Side-chain changes in a nanobody designed against the flagellar chaperone FliS

The target is the flagellar secretion chaperone FliS from Paenibacillaceae: MIYSPYQKYQQAQAQTASKSKLLIMLYDGAIRFVKAGIEGIEERNYEKANNNLCKAQAIIHELISSLNFDYPISKELLTMYEYMLHCLIESNIRKNKEKAEEALEYIVDLRETWMQVTKMPGAVGEA

The starting binder is a nanobody (VHH): QVQLQESGGGLVQPGGSLRLSCAASGTTFGLNWMGWYRQAPGKERELVASIFSRDFTNYAESVEGRFTISRDNVKNTLYLQMNSLKPEDTAMYYCRDLLTGSWGQGTQVTVSS

Computed backbone of the complex, before any changes:
Amino acid sequence: MIYSPYQKYQQAQAQTASKSKLLIMLYDGAIRFVKAGIEGIEERNYEKANNNLCKAQAIIHELISSLNFDYPISKELLTMYEYMLHCLIESNIRKNKEKAEEALEYIVDLRETWMQVTKMPGAVGEA
Amino acid sequence: QVQLQESGGGLVQPGGSLRLSCAASGTTFGLNWMGWYRQAPGKERELVASIFSRDFTNYAESVEGRFTISRDNVKNTLYLQMNSLKPEDTAMYYCRDLLTGSWGQGTQVTVSS
Repeated sequence: MIYSPYQKYQQAQAQTASKSKLLIMLYDGAIRFVKAGIEGIEERNYEKANNNLCKAQAIIHELISSLNFDYPISKELLTMYEYMLHCLIESNIRKNKEKAEEALEYIVDLRETWMQVTKMPGAVGEA
Repeated sequence: QVQLQESGGGLVQPGGSLRLSCAASGTTFGLNWMGWYRQAPGKERELVASIFSRDFTNYAESVEGRFTISRDNVKNTLYLQMNSLKPEDTAMYYCRDLLTGSWGQGTQVTVSS
């Protein structure tokens, strides 16, 4: 068997497939809660905003607690998650939907990235 | 399959500037998960700058305010603008795709009078 960086990359993708689906589920939940929190702000329903933005924060804390720092991206993800928490907290305190919208953009980008990673042709042996 | 090729290194005097380039091929992620690392002689590789998502950037404290990471998605190229260079910036500089862990071959930067 020929050992190559391409083969090592494919093995890492296969081993993370079920974790990627779990991550996508967490991102989808966070997206739903942030959107509902934004709706709460727009409606001036501040209990709805608070409840949903706090639930989104809880999901971000779960994402942080599940980071594996053996992977090079994890330190950078932690920094990004901490910024997203800052945005959600500020949005809830100030009732400022623009900060929550900023966090939402990052969550959507992360979700789309993991969706594309799980569909890469070489990652599932389609080469 | 991602391949990364750095260029733009060289010899420069203290206070000078260099712009490093990292040409990427095979990447599918729009250079959204990239970093610049450096390795000085006898030291471990350290992160210098990273760029995440659209414009989320981070810098090592030692280079903050002097270095700027950027990208051109049309040319599929990552950049590191290095200003006010100091002798301690002397190192082999590498770009890295943080999603795949792939490294470039490196480009040498030497800051010496």

The site is largely helical. It combines a hydrophobic patch, including target Ile73, Leu77, Met80, Tyr106 and Leu110, with the acidic residues Glu76, Glu105, Asp109 and Glu112. All three of the nanobody's complementarity-determining regions (CDRs) reach it. Residues are numbered sequentially along each chain, without an antibody numbering scheme.

Every structure here is a prediction, and every outcome is inferred from such predictions rather than measured. In each step, a script makes changes to the template, meaning the best binder so far, which is initially the starting design.

1. S53K and F56W together are strongly favored by the calculation. Binder Ser53 touches target Tyr106 and hydrogen-bonds to Asp109, whereas the longer, positive lysine lies against Asp109 and forms a salt bridge with Glu112. Binder Trp56 presents a larger ring to the same target residues as phenylalanine: Thr79, Met80, Tyr83 and Tyr106. Charge pairing and fuller packing may both contribute. Both changes enter the template.

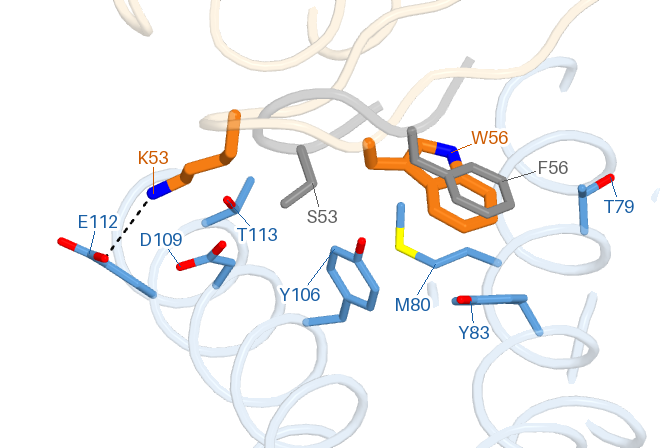
S53K and F56W are shown near target Met80, Tyr83, Tyr106, Asp109 and Glu112, with old side chains gray, new ones orange and target residues blue. Each close-up shows one of several predicted models, with close polar atoms joined by dashes; the text counts only contacts that most of the models share.

2. T28A, F52I and R96G are predicted to be very harmful. In the template, binder Thr28 rests on target Met120, binder Arg96 on target Pro72, and binder Phe52 among target Met80, Asp109, Leu110 and Thr113. The variant cannot be placed reliably, perhaps because shrinking these side chains removes too much packing. The template is kept.

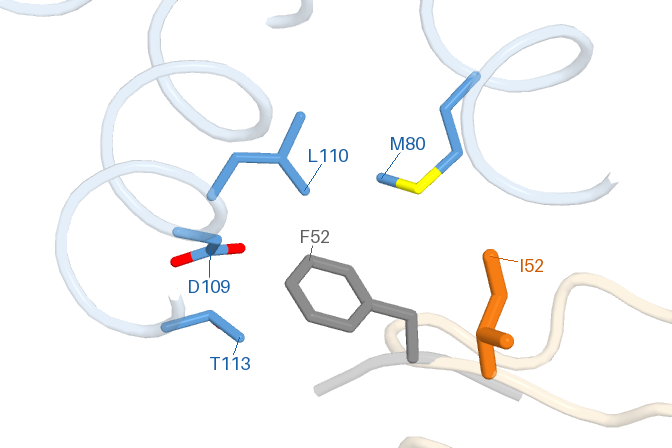
F52I is shown with target Met80, Asp109, Leu110 and Thr113.

3. S50G with W56Y is strongly disfavored by the calculation. Glycine lacks the hydroxyl through which binder Ser50 hydrogen-bonds to target Glu76, and tyrosine offers a smaller, more polar ring to the patch around target Met80. Either loss could matter, but no dependable complex emerges to distinguish them.

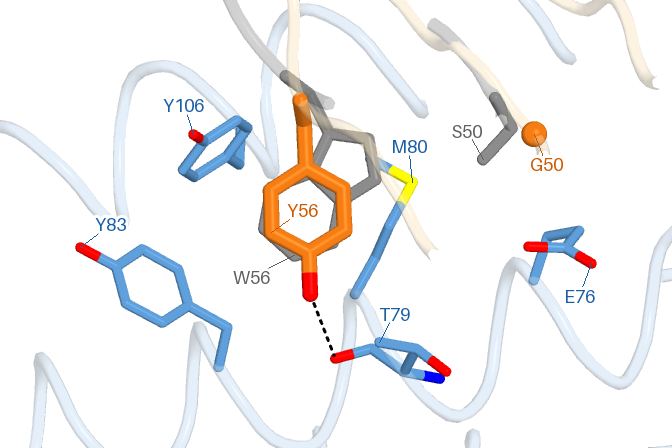
S50G and W56Y appear beside target Glu76, Met80, Tyr83 and Tyr106.

4. For F52T, D55T and W56Y, the predicted effect is very harmful, and the binder's placement becomes uncertain. Binder Asp55 only grazes target Tyr106 in the template, so the likelier cause is the replacement of binder Phe52 and Trp56, which both lie against target Met80.

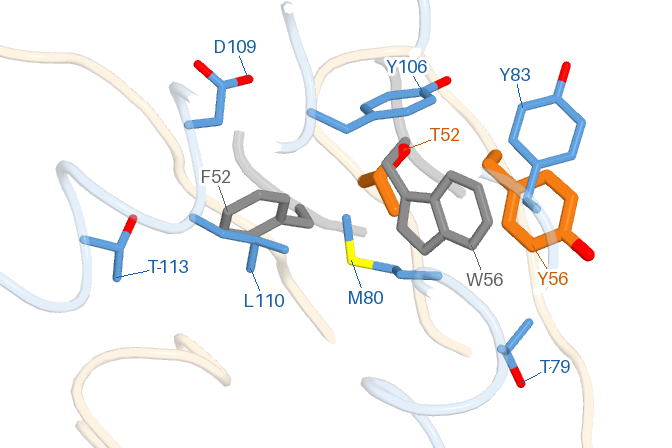
F52T and W56Y are drawn with target Met80, Tyr83, Tyr106 and Leu110.

5. F52Y, R96F and L99F are disfavored by the calculation. Binder Tyr52 hydrogen-bonds to target Asp109 and Thr113, while binder Phe96 reaches target Tyr9. Binder Phe99 spreads over target Ile73, Thr113, Trp114 and Val117, and its backbone hydrogen bond is with target Gln13, where leucine's is with Val124. Meanwhile, binder Thr28, Phe29 and Trp33 lose target Met120, Val117 and Trp114, respectively. The new contacts may come at the expense of CDR1.

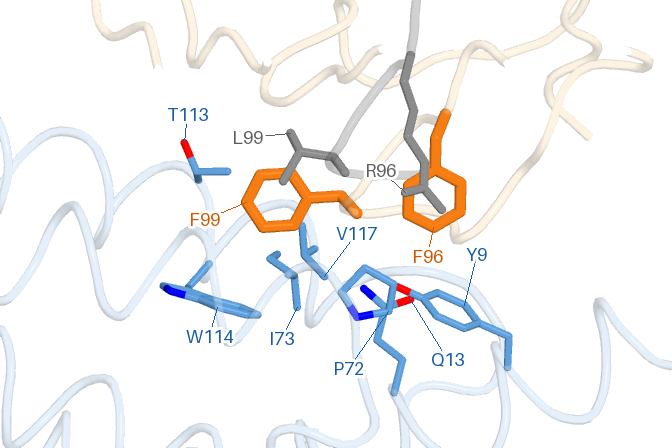
R96F and L99F are shown near target Tyr9, Gln13, Pro72 and Trp114.

6. W56F, R96I and L99F are predicted to be harmful. Binder positions 56 and 96 keep their partners, though with smaller side chains. Binder Phe99 again reaches target Trp114 as binder Trp33 loses it. A ring at position 99 may compete with its neighbors, although undoing the tryptophan at position 56 could also explain the result.

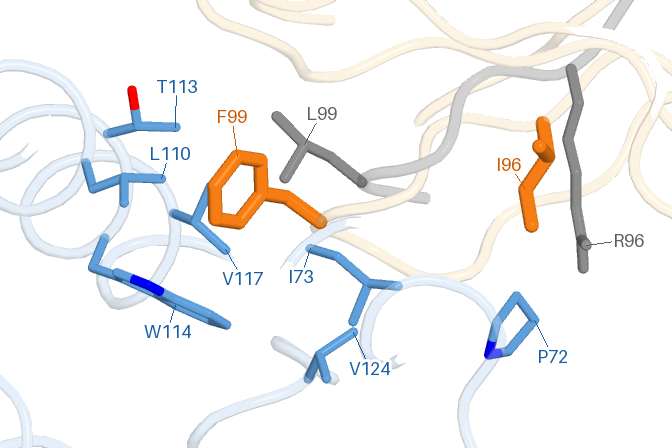
R96I and L99F appear with target Pro72, Ile73, Trp114 and Val117.

7. The pair F52Q and G101A is strongly disfavored by the calculation. Binder Gln52 only brushes target Met80 and Tyr106, giving up the close packing of phenylalanine. Binder Ala101 gains a contact with target Pro72, but this apparently cannot offset a flexible, polar side chain in the hydrophobic center.

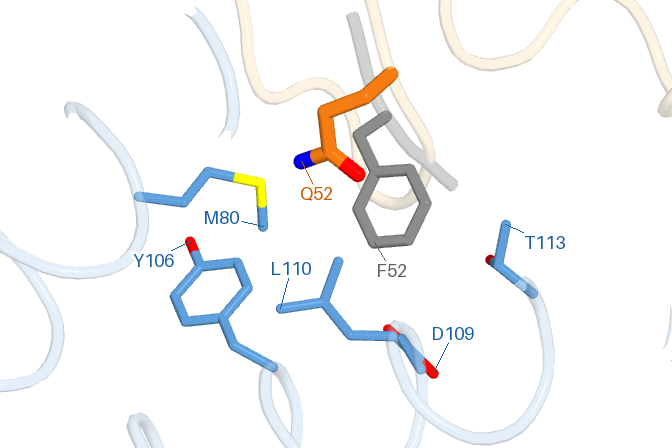
F52Q is drawn among target Met80, Tyr106, Asp109 and Leu110.

8. F29S, K53L and L99F are predicted to be very harmful, leaving no trustworthy model of the complex. In the template, binder Phe29 covers target Gln116, Val117, Met120 and Ala123, a surface that serine is probably too small to span. Leucine at binder position 53 also removes the charge that pairs with target Glu112.

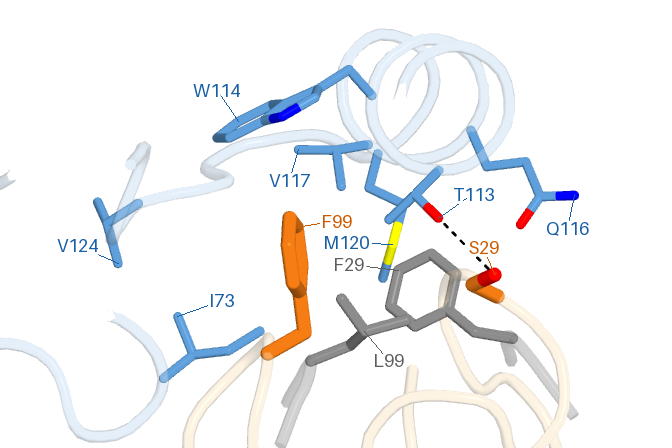
F29S and L99F are shown beside target Trp114, Gln116, Val117 and Met120.

9. Taken together, F29Y, S50K and R54Y are strongly disfavored by the calculation. Tyrosine cannot reproduce the salt bridges from binder Arg54 to target Glu105 and Asp109. Lysine at binder position 50 complements target Glu76 in charge but may be too long for the space. Without a reliable pose, these explanations remain tentative.

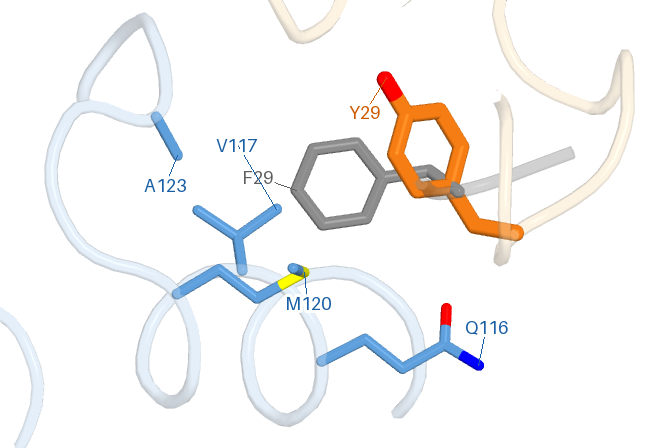
F29Y is overlaid on the template's pose, near target Gln116, Val117, Met120 and Ala123.

10. S50Y, K53H and N58K are predicted to be very harmful, and the binder finds no convincing position. Binder Ser50 and Asn58 both hydrogen-bond to target Glu76 in the template, and enlarging them together may crowd it. Histidine, shorter than lysine and mostly neutral, is also a poorer partner for target Glu112.

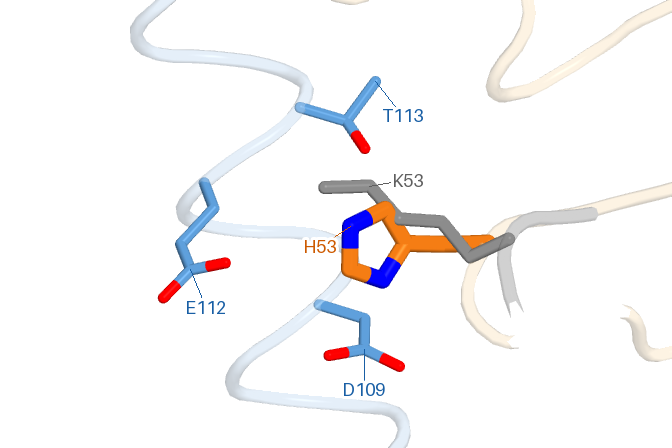
K53H appears with target Asp109, Glu112 and Thr113.

11. L98P with L99Y is strongly disfavored by the calculation. In the template, binder Leu98 lies on target Ile73, and the backbone of binder Leu99 hydrogen-bonds to that of target Val124. Proline restricts the backbone and may distort CDR3, especially beside a bulky tyrosine, but the modelled complex is too uncertain to show this.

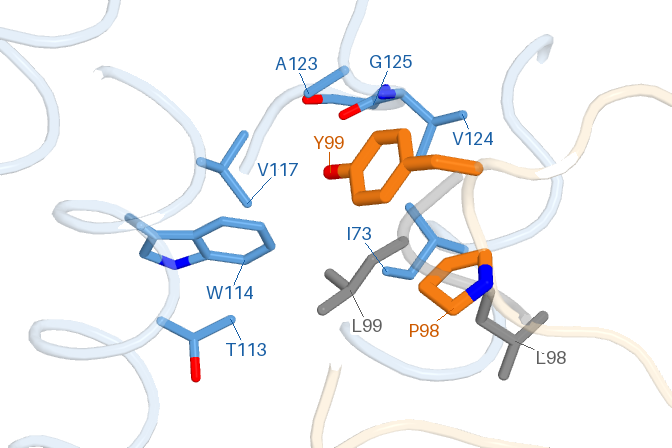
L98P and L99Y are superimposed on the template's pose, beside target Ile73, Thr113 and Val124.

12. For S50T and T100I, the predicted effect is harmful. Binder Thr50 keeps the hydrogen bond to target Glu76 and adds packing against it. Binder position 100 loses a marginal contact with target Val124, and binder Thr28 leaves target Met120, while binder Leu99 gains target Ile73 and Trp114. These contacts do not clearly explain the outcome.

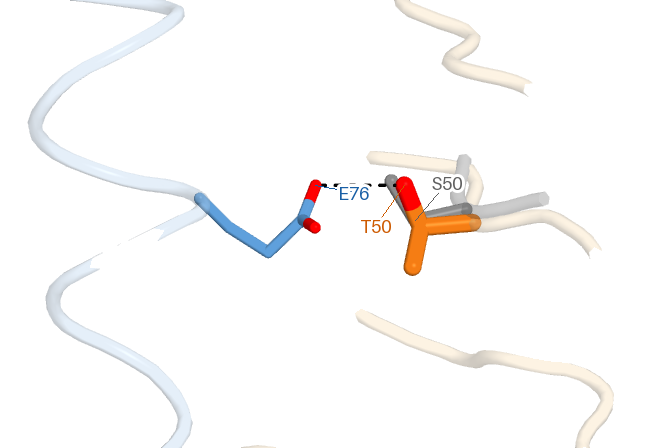
S50T is shown next to target Glu76.

13. T28I, N58R and L99I are favored by the calculation. Where binder Asn58 offers target Glu76 a hydrogen bond, arginine forms a salt bridge and lies along both Glu76 and Thr79. Binder Ile28 makes no stable contact, and binder Ile99 exchanges target Thr113 and Val124 for Trp114. Binder Asn32 also gains a hydrogen bond to target Gln116. The new charge pair is a plausible contributor, though it is not tested alone. All three changes join the template.

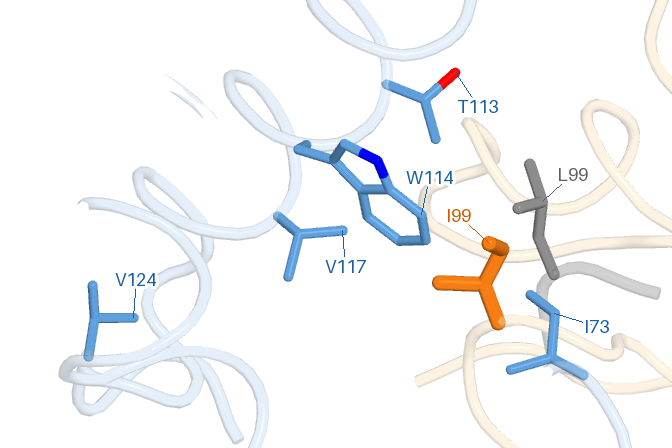
L99I is drawn with target Ile73, Thr113, Trp114 and Val124.

14. K53L, W56F and R58N are predicted to be very harmful relative to the updated template. Binder Leu53 touches target Met80, Tyr106 and Asp109, binder Phe56 keeps tryptophan's partners, and binder Asn58 returns to a hydrogen bond with target Glu76. The pose shifts, separating binder Asn32 from target Gln116. Added hydrophobic contact seems a poor exchange for positive charge at this acidic site.

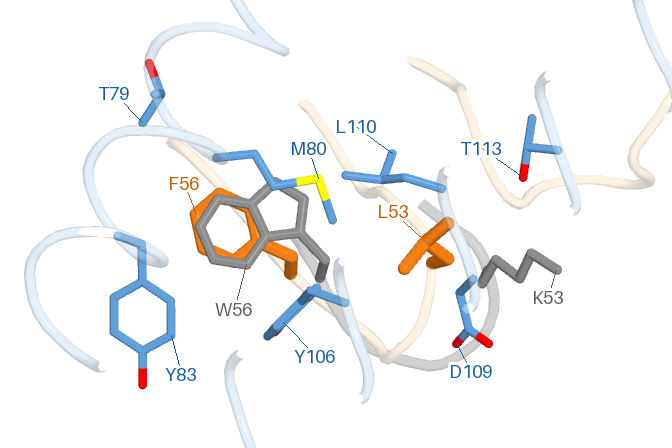
K53L and W56F appear near target Met80, Tyr83, Tyr106 and Asp109.

15. The combination of R58A, L98I and S102Q is strongly disfavored by the calculation and yields no dependable pose. Alanine removes the salt bridge to target Glu76, and isoleucine reshapes the side chain facing target Ile73. Binder Ser102 has no consistent target contact in the template, making the other two changes the likelier causes.

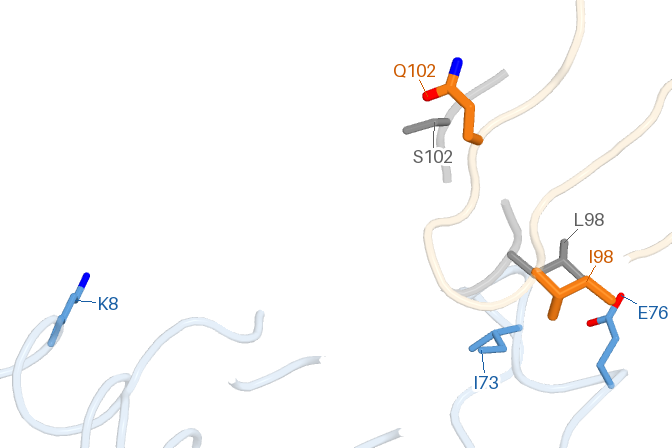
L98I and S102Q are shown with target Lys8, Ile73 and Glu76.

16. F52L and K53E are predicted to be harmful. The binder adopts a different pose, in which its Leu52 touches target Ile73, and its Glu53 meets target Pro72 and hydrogen-bonds to the backbone of Ile73. Both positions have left target Asp109, consistent with charge repulsion and the loss of an aromatic anchor.

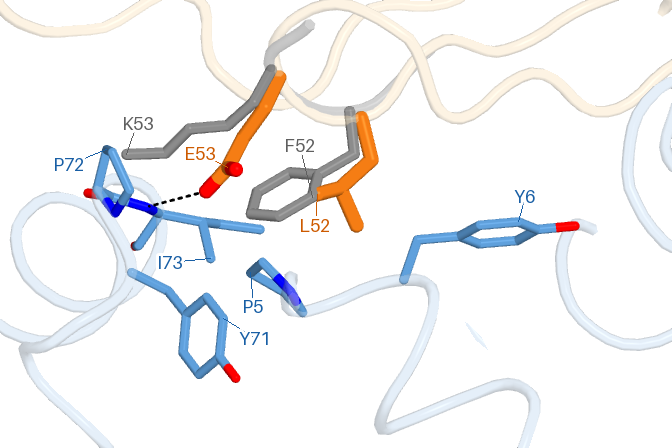
F52L and K53E are drawn near target Tyr71, Pro72 and Ile73, with the old binder laid onto the new pose.

17. W33Y, R54G and S102G are strongly disfavored by the calculation. Binder Tyr33 retains target Ile73, Glu76 and Met80 but no longer reaches Leu77 or Leu110 as tryptophan does. Binder Gly54 forfeits the salt bridges to target Glu105 and Asp109, while binder position 102 remains without a steady partner. Shallower packing and lost charge probably both matter.

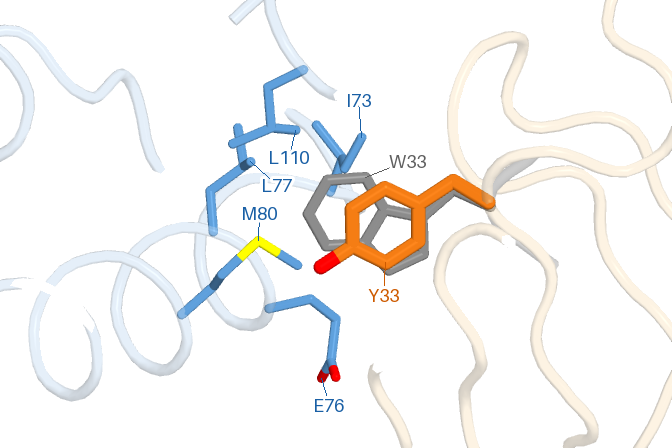
W33Y appears among target Ile73, Glu76, Leu77, Met80 and Leu110.

18. F52N with R58Y is predicted to be very harmful, and the complex is poorly defined. Asparagine replaces the ring facing target Met80 and Leu110 with a small amide, recalling the glutamine of step 7. Tyrosine, being uncharged, cannot sustain the salt bridge to target Glu76.

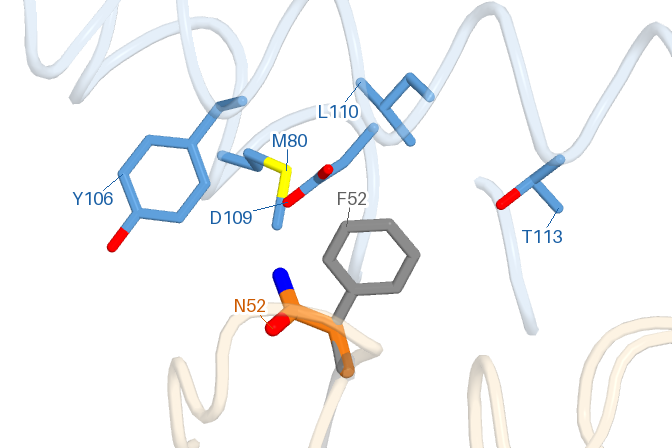
F52N is overlaid on the template's pose, beside target Met80, Asp109 and Leu110.

19. F52G, W56M and R58E are strongly disfavored by the calculation. These changes remove aromatic rings that lie against target Met80 and put a negative charge where the template faces target Glu76. No reliable placement results, plausibly because lost packing and repulsion act together. The template is unchanged.

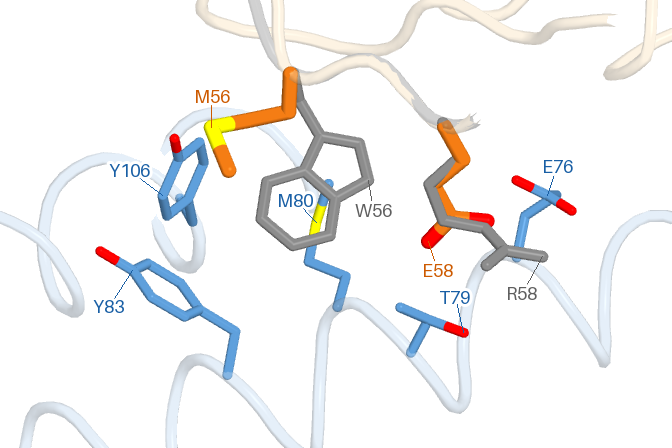
W56M and R58E are superimposed on the template's pose, near target Glu76, Thr79, Met80 and Tyr106.

The best design overall is the template from step 13, carrying T28I, S53K, F56W, N58R and L99I. The calculation strongly favors it over the starting nanobody and predicts its interface with confidence.

Its sequence is: QVQLQESGGGLVQPGGSLRLSCAASGTIFGLNWMGWYRQAPGKERELVASIFKRDWTRYAESVEGRFTISRDNVKNTLYLQMNSLKPEDTAMYYCRDLITGSWGQGTQVTVSS

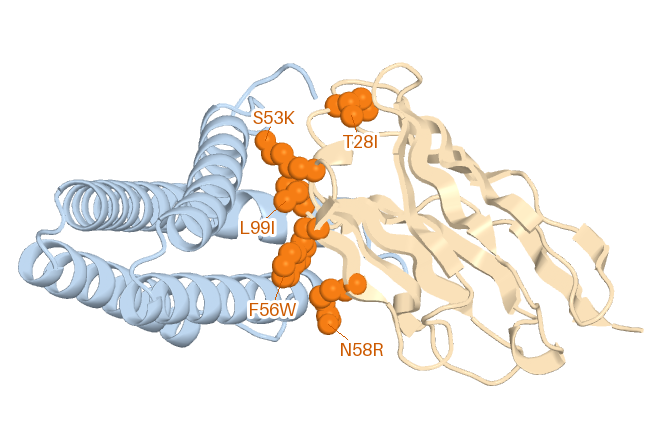
The final complex is shown with the target pale blue, the binder pale orange and the side chains that differ from the start as orange spheres.

Against FliS, the predictions favor an aromatic core bordered by positive charge, although every step combines changes, so the preference at any single position is an inference. Binder Trp33 and Phe52 cover the patch around target Met80 and Leu110, binder Trp56 extends the packing to target Tyr83 and Tyr106, and binder Phe29 covers target Val117 and Met120. At the acidic edges, binder Arg54 pairs with target Glu105 and Asp109, and binder Arg58 with target Glu76. Binder Lys53 lies against target Asp109, though its earlier salt bridge to Glu112 does not persist in the final model. A small hydrogen-bonding serine suits binder position 50, and aliphatic side chains suit positions 98 and 99, facing target Ile73 and Trp114.

The predictions disfavor designs that shrink the core aromatics or make them more polar, neutralize or reverse the positive charges, replace binder Ser50, or put an aromatic ring at binder position 99. Additional contacts alone are a poor guide, since several disfavored variants gain them. The favored designs keep the hydrophobic patch covered while bringing long, basic side chains to the acidic residues around it.